# Interface replacements in an antibody Fv directed at the mib1 MIB/HERC2 domain

The target is the MIB/HERC2 domain of the E3 ubiquitin-protein ligase mib1 from Xenopus laevis. The site spans several strands and adjoining loops, which present aromatic, aliphatic and charged side chains along with exposed backbone.

Target sequence: SKKITARGIFAGARVVRGVDWQWEDQDGGNGRRGKVTEIQDWSASSPHSAAYVLWDNGAKNLYRVGFEGMSDLKCVQDA

Starting Fv: VH: EVQLVQSGAEVKKPGASVKVSCKASGYNFKAWMMYWVRQAPGQGLEWIGEIIPIIGKANFNEKFKSRATLTVDTSTSTAYLELSSLRSEDTAVYYCARDSSLYYWGQGTLVTVSS VL: DIQMTQSPSSLSASVGDRVTITCKASQNIFEDLAWFQQKPGKAPKGLIRSAGSLASGVPSRFSGSGSGTDFTLTISSLQPEDFATYYCQQLYGLYDTFGQGTKVEIK

The predicted pose of the binder on its target:
Amino acid sequence: SKKITARGIFAGARVVRGVDWQWEDQDGGNGRRGKVTEIQDWSASSPHSAAYVLWDNGAKNLYRVGFEGMSDLKCVQDA
Amino acid sequence: EVQLVQSGAEVKKPGASVKVSCKASGYNFKAWMMYWVRQAPGQGLEWIGEIIPIIGKANFNEKFKSRATLTVDTSTSTAYLELSSLRSEDTAVYYCARDSSLYYWGQGTLVTVSS
Amino acid sequence: DIQMTQSPSSLSASVGDRVTITCKASQNIFEDLAWFQQKPGKAPKGLIRSAGSLASGVPSRFSGSGSGTDFTLTISSLQPEDFATYYCQQLYGLYDTFGQGTKVEIK
């Protein structure tokens, strides 16, 4: 019932910045964590290619997780 | 330094529209979400919505969805909130902020709606 | 939508007092809650993120706790500059809401 990207990202996943990150310090810095709120489409022609993230510092934004092959995020192991 | 400079105060009659601008500087405007909040006199804060400039996508508080429009002009690094069909209850200070963390705010724009 | 109820709506306190403000969510929001301070005529200032994480530059006398539906902001020893209105903000999902505010006044 939940959308999952080709990268395996889903709502509720814990994430950090990924290899294609180009979003400055929105996450609070390398290694800082966020939680995926929702899987979305980056564009109408690219379904399930983006993730809306709430970072632990309170910032939110939409990130590419499949759009044009980009991986702005990666899942983290639960602590 | 990050700065958000908003347009000046407005006085409007019921039924009119208002468009508040928020000019950003000191950061990559396209990369960061713009967050919009208002505060009626003597009242708490109320979220209006947000816009993701790089793709132009906006999310709204359902209360405002039929009357609010969020846009950006990336060539001037300016975000806009337009609110139509104004009522006296819309009298408030309107703020822009760089993302939901609310660390960087505009100075506020007072919109007064009176007959 | 998710309603946020703050209590008390106002309080009077003296410098040096321990002040506790609560915020209750109408549904589980996990730890997706922030606290803000607002002084008259100024934009709000962030204090706490993720229910308990102190924002940069905020004095250590401020602390936050809670998860799920019940959250607390504590000022361990009230200072003159702390007389202000405090708000909670829930950040769960795509839709944000704020508490109605708690005004902290000088006794």

All structures and binding effects described here come from computation rather than measurement. Binder residues carry H: for the heavy chain or L: for the light chain, and target residues have no prefix. Numbering is sequential along each chain and follows no antibody scheme.

In the starting model, CDR-H1 meets the loop from Trp23 to Gln26, CDR-H2 covers Trp42, Tyr52 and Leu62, and CDR-H3 lies along Gly58 to Lys60. Lys60 forms a salt bridge with L:Asp96 and hydrogen bonds with the backbone of L:Leu91 and L:Gly93. Each variant is compared with the baseline, the best design so far, which is initially this Fv.

(1) The binder bearing H:W32Y and L:L91I is predicted to engage the target less tightly than the baseline does. In CDR-H1, H:Tyr32 keeps the hydrogen bond to Glu24, but its smaller ring no longer rests against Asp25. In CDR-L3, L:Ile91 retains its backbone bond to Lys60 while its packing shifts from that lysine to Gly58. Either change in fit could be responsible.

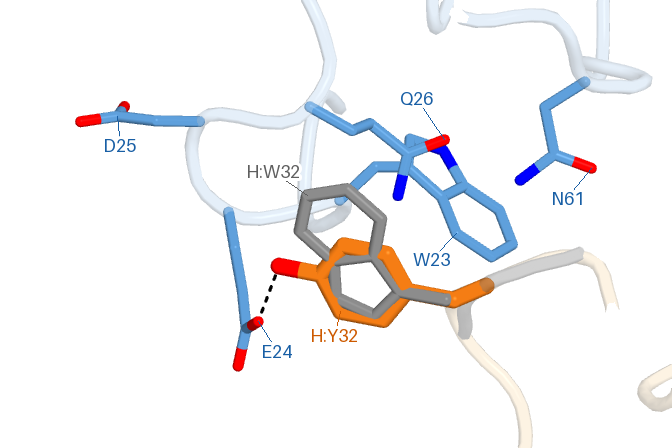
H:W32Y is shown near Glu24, Asp25 and Gln26, with the old side chain gray, the new one orange and target residues blue. Each close-up shows one of several predicted models, with close polar atoms joined by dashes; the discussion ignores those that don't recur across predictions.

(2) The H:S100G and L:G93L variant, built from the baseline, is modelled as the weaker binder. Glycine removes the CDR-H3 hydroxyl that bonds to the backbone of Gly58 and Lys60, and L:Leu93 makes no lasting contact. Lys60 also loses L:Leu91 and H:Met33 as partners, and its new contacts with H:Tyr35 and H:Asp99 apparently do not compensate.

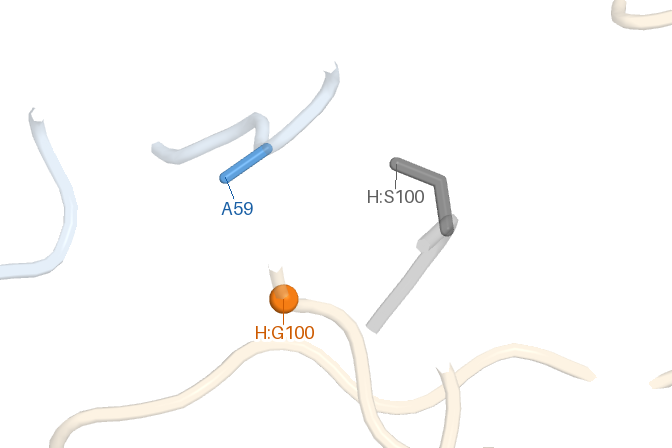
H:S100G is shown beside Ala59, with the old binder superimposed on the new pose.

(3) For H:A31I with H:M33I, computation gives essentially unaltered binding, and the baseline stays. In CDR-H1, H:Ile31 preserves the backbone bonds to Gln26 and Asn61 and also reaches Glu24. H:Ile33 remains against Tyr52 but exchanges Lys60 for Asn61. The loop appears to accommodate these branched side chains without net benefit.

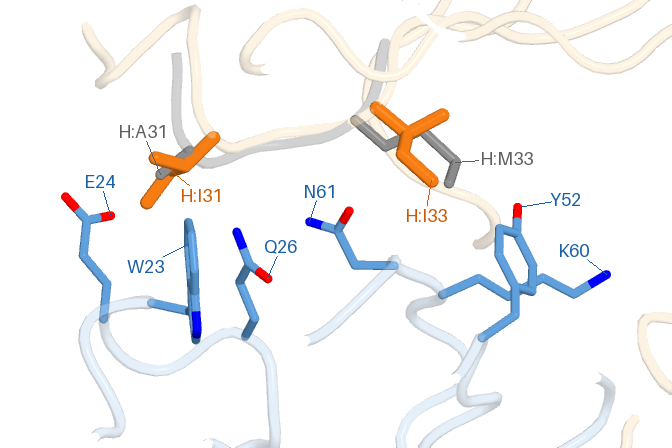
H:A31I and H:M33I are shown with Trp23, Glu24, Tyr52 and Asn61.

(4) The binder bearing H:I52V and L:D32N is expected to engage the target far less tightly than the baseline. H:Val52 in CDR-H2 still meets Leu62 and adds Tyr52. Neutral L:Asn32 in CDR-L1 loses the salt bridge to Lys35, and Lys60 gives up its bonds to the CDR-L3 backbone while pairing with H:Glu50. The missing charge is a plausible cause, although it is not tested alone.

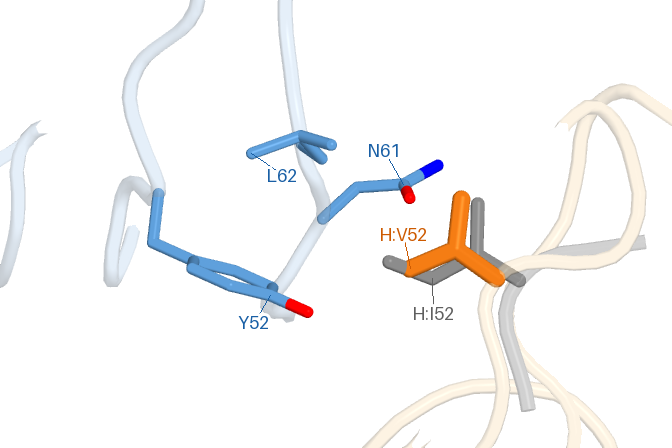
H:I52V is shown with Tyr52, Asn61 and Leu62.

(5) Built from the baseline, the H:A31S and H:W32T variant is predicted to be much the weaker binder. The original residues lie against Trp23, Asp25 and Gln26, and H:Trp32 bonds to Glu24. The variant cannot be placed reliably on the target, so its contacts are unknown. Losing the broad indole surface may deprive CDR-H1 of support.

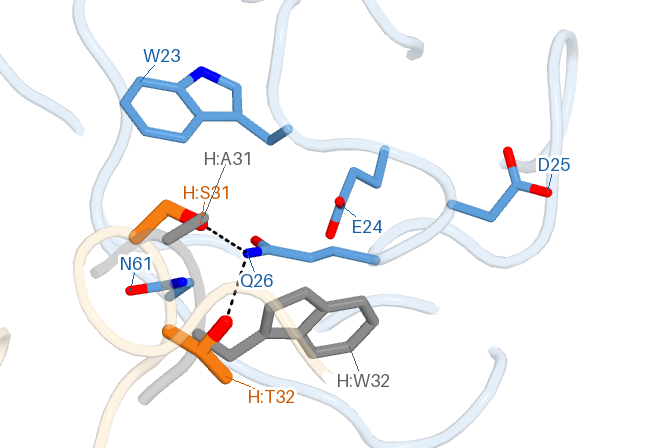
H:A31S and H:W32T are shown with the loop from Trp23 to Gln26.

(6) For H:D99Q with L:A55Q, computation gives tighter binding, and this variant becomes the baseline. H:Asp99 in CDR-H3 only rests against Ala59, whereas H:Gln99 also packs against Lys60 and takes over the bonds from H:Ser100 to the Gly58 and Lys60 backbone. A longer, neutral amide that both donates and accepts hydrogen bonds seems well suited to exposed backbone. L:Gln55 in CDR-L2 has no stable target contact, though an indirect contribution remains possible.

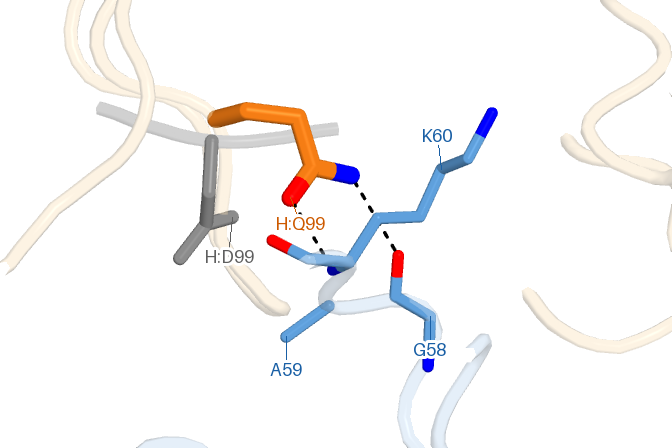
H:D99Q is shown with Gly58, Ala59 and Lys60.

(7) The binder bearing H:Q99A and L:G93Y is modelled to hold the target far less tightly than the baseline. Alanine cannot make the glutamine's hydrogen bonds and only grazes Lys60. L:Tyr93 likewise just brushes that lysine, which loses its bonds to the backbone at L:91 and L:93. Both chains thus appear to loosen around the same target residue.

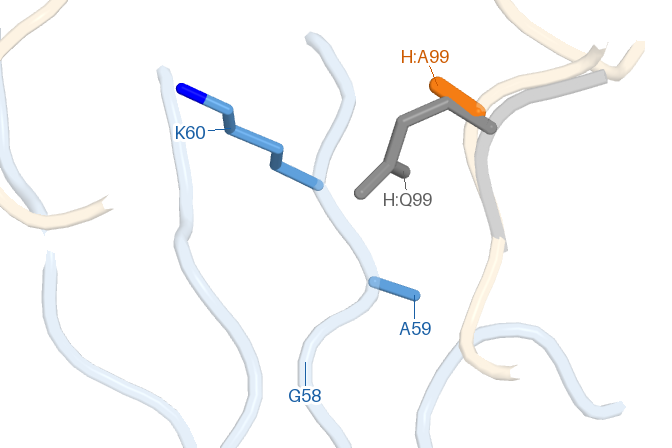
H:Q99A is shown beside the segment from Gly58 to Lys60.

(8) The H:Y35F and H:I52T variant is expected to be a much weaker binder than the baseline. H:Phe35 lacks the tyrosine's marginal contact with Lys60. The smaller, more polar H:Thr52 scarcely reaches Leu62, and H:Lys57 loses its bonds to Gln40 and the Asp41 backbone. Poorer hydrophobic cover of Leu62 may contribute, as may the missing hydroxyl at H:35.

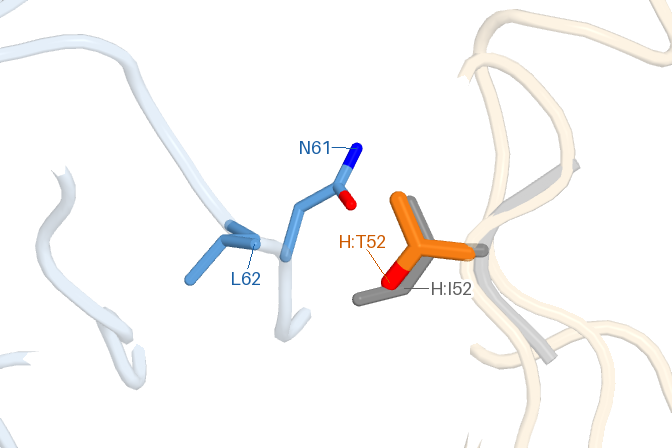
H:I52T is shown with Asn61 and Leu62.

(9) For H:S100V with L:L94F, computed binding is far weaker. H:100 makes only glancing contact before and after. In CDR-L3, L:Phe94 lies against Tyr52 where leucine meets Glu38, while H:Glu50 stops packing against Tyr52 and L:Leu91 releases Lys60. The rigid ring may crowd its neighbors, or valine may alter the shape of CDR-H3.

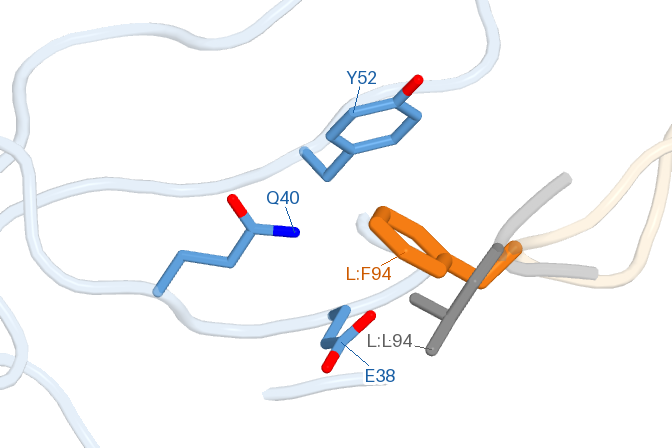
L:L94F is shown with Glu38, Gln40 and Tyr52.

(10) The binder bearing H:Y35E and H:I55F is predicted to engage the target much less tightly than the baseline. H:Phe55 in CDR-H2 reaches Trp23 as well as Trp42, but H:Ile54 loses Trp42 and H:Lys57 loses Gln40, suggesting that the added bulk displaces the loop. H:Glu35 has no persistent target contact and may introduce a poorly compensated charge.

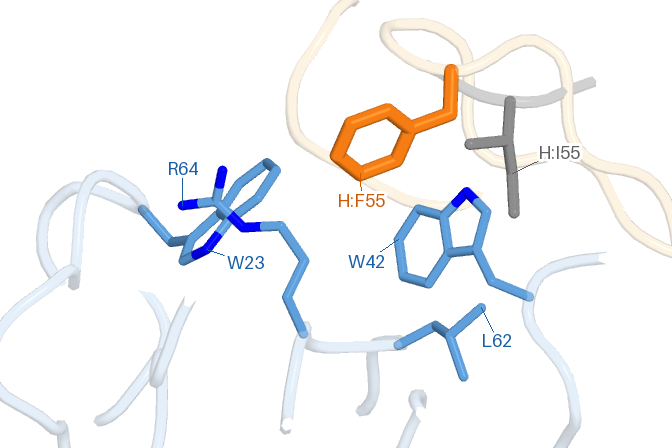
H:I55F is shown with Trp23, Trp42, Leu62 and Arg64.

(11) The H:M33I and L:L94I variant is modelled as the stronger binder and becomes the baseline. H:Ile33 again keeps Tyr52 and trades Lys60 for Asn61. L:Ile94 retains Glu38 and adds Tyr52, so aliphatic groups from both chains now meet that residue. The neutral result of variant 3 hints that L:Ile94 matters, but the different background and partner replacement prevent a firm assignment.

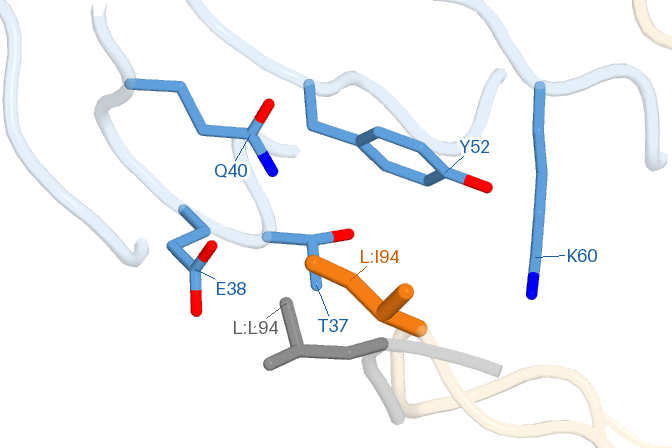
L:L94I is shown with Thr37, Glu38, Gln40 and Tyr52.

(12) For H:Q99W with H:S100L, computation gives much weaker binding. H:Trp99 still bonds to the Gly58 backbone but no longer holds Lys60, and H:Leu100 finds no regular partner. Contacts from H:Ser101 to Asn57 and from L:Leu91 to Lys60 also disappear. This part of the interface seems poorly suited to the combined bulk.

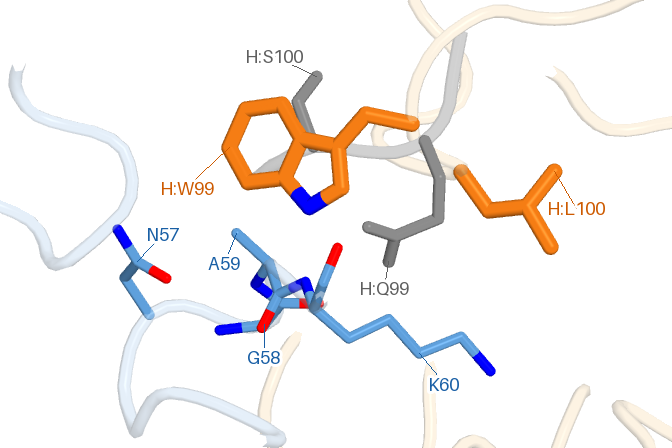
H:Q99W and H:S100L are shown along Asn57 to Lys60.

(13) The binder bearing H:E50L and L:I94Y is expected to engage the target less tightly than the baseline. H:Leu50 in CDR-H2 cannot reproduce the glutamate's hydrogen bond to Tyr52 and hardly meets it. L:Tyr94 gains hydrogen bonds to Glu38 and Gln40, but L:Leu91 stops packing against Lys60. The new polar contacts apparently fail to offset the losses.

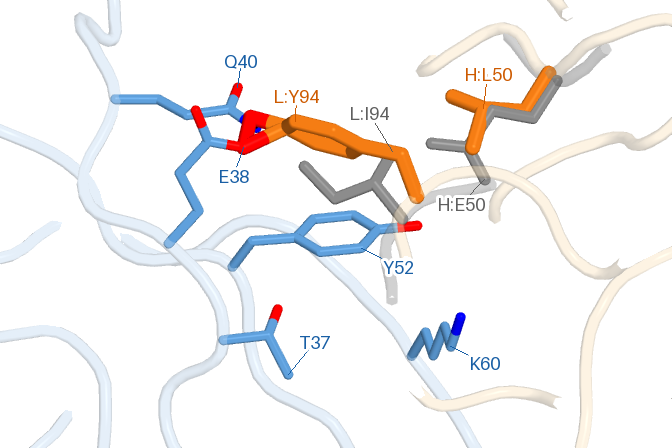
L:I94Y and H:E50L are shown with Glu38, Gln40, Tyr52 and Lys60.

(14) The L:R49L and L:G93T variant is predicted to be neither clearly stronger nor weaker, and the baseline stays. Framework position L:49 shifts its packing from Asn57 to Gly58. L:Thr93 only skims Thr37 and Lys60, the CDR-L3 backbone bonds to Lys60 vanish, and L:Ile94 gains Thr37. Either the new packing compensates or those bonds matter less than earlier variants suggest; the contacts do not settle which.

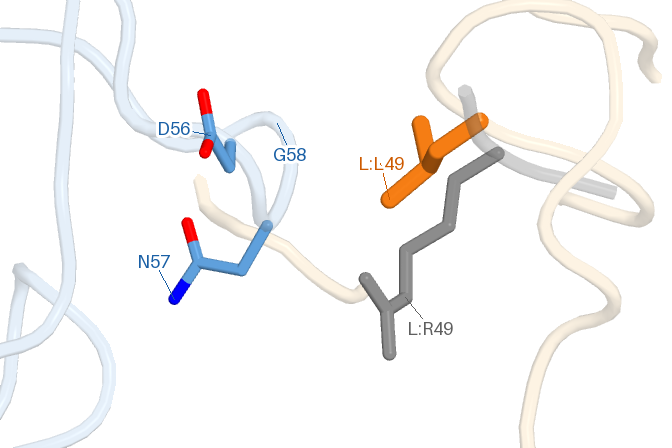
L:R49L is shown with Asp56, Asn57 and Gly58.

(15) For H:I54V with H:Q99Y, computed binding is far weaker. H:Val54 in CDR-H2 maintains contact with Trp23 and Trp42. H:Tyr99 loses the glutamine's bonds to the target backbone and only brushes Ala59 and Lys60. The contacts point to H:99 as the likelier cause, without excluding a cost from the shorter valine.

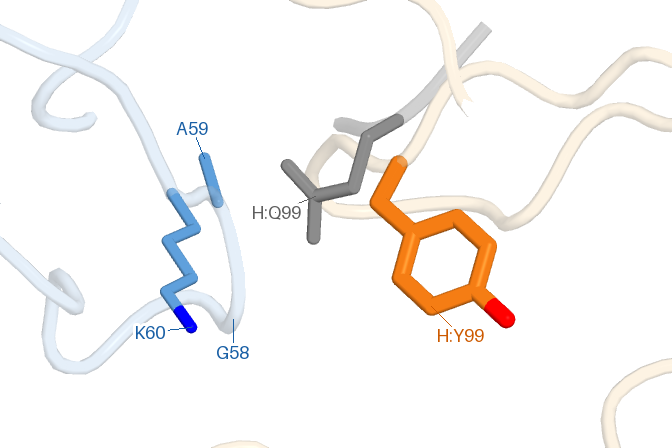
H:Q99Y is shown with Gly58, Ala59 and Lys60.

The best design overall is variant 11, which carries H:M33I, H:D99Q, L:A55Q and L:L94I. It is predicted to bind far more tightly than the starting Fv, and its interface is modelled with confidence.

Final Fv: VH: EVQLVQSGAEVKKPGASVKVSCKASGYNFKAWIMYWVRQAPGQGLEWIGEIIPIIGKANFNEKFKSRATLTVDTSTSTAYLELSSLRSEDTAVYYCARQSSLYYWGQGTLVTVSS VL: DIQMTQSPSSLSASVGDRVTITCKASQNIFEDLAWFQQKPGKAPKGLIRSAGSLQSGVPSRFSGSGSGTDFTLTISSLQPEDFATYYCQQLYGIYDTFGQGTKVEIK

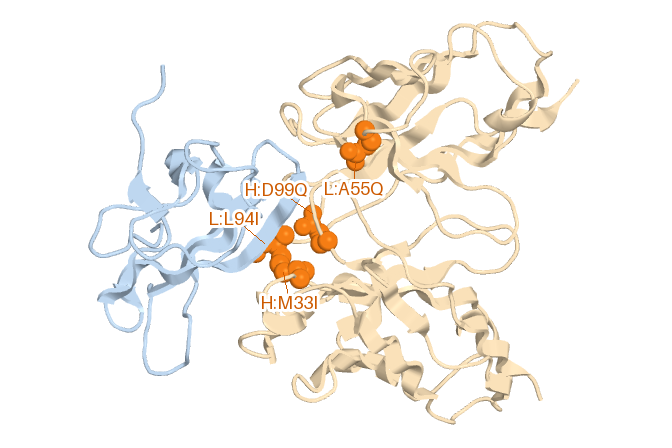
The final complex is shown with the target pale blue, the binder pale orange and side chains that differ from the start as orange spheres.

The predictions favor a binder that surrounds Lys60 and bonds to the backbone beside it. Glutamine is preferred at H:99, supported by the charge of L:Asp96 and by L:Leu91 and L:Gly93, whose backbone bonds are lost without net cost only in variant 14. Acidic residues are favored at L:32 for Lys35 and at H:50 for Tyr52, with isoleucines at H:33 and L:94 also meeting that tyrosine. H:Trp32 covers Glu24 and Gln26, while isoleucines at H:52, H:54 and H:55 suit the hydrophobic surface of Leu62, Trp23 and Trp42.

Because every variant pairs replacements, these individual preferences are inferences. With that limit, the predictions argue against alanine or aromatic rings at H:99, rings at H:55 or L:94, smaller residues at H:32 or H:52, and replacing H:Tyr35, H:Ser100, H:Glu50 or L:Asp32.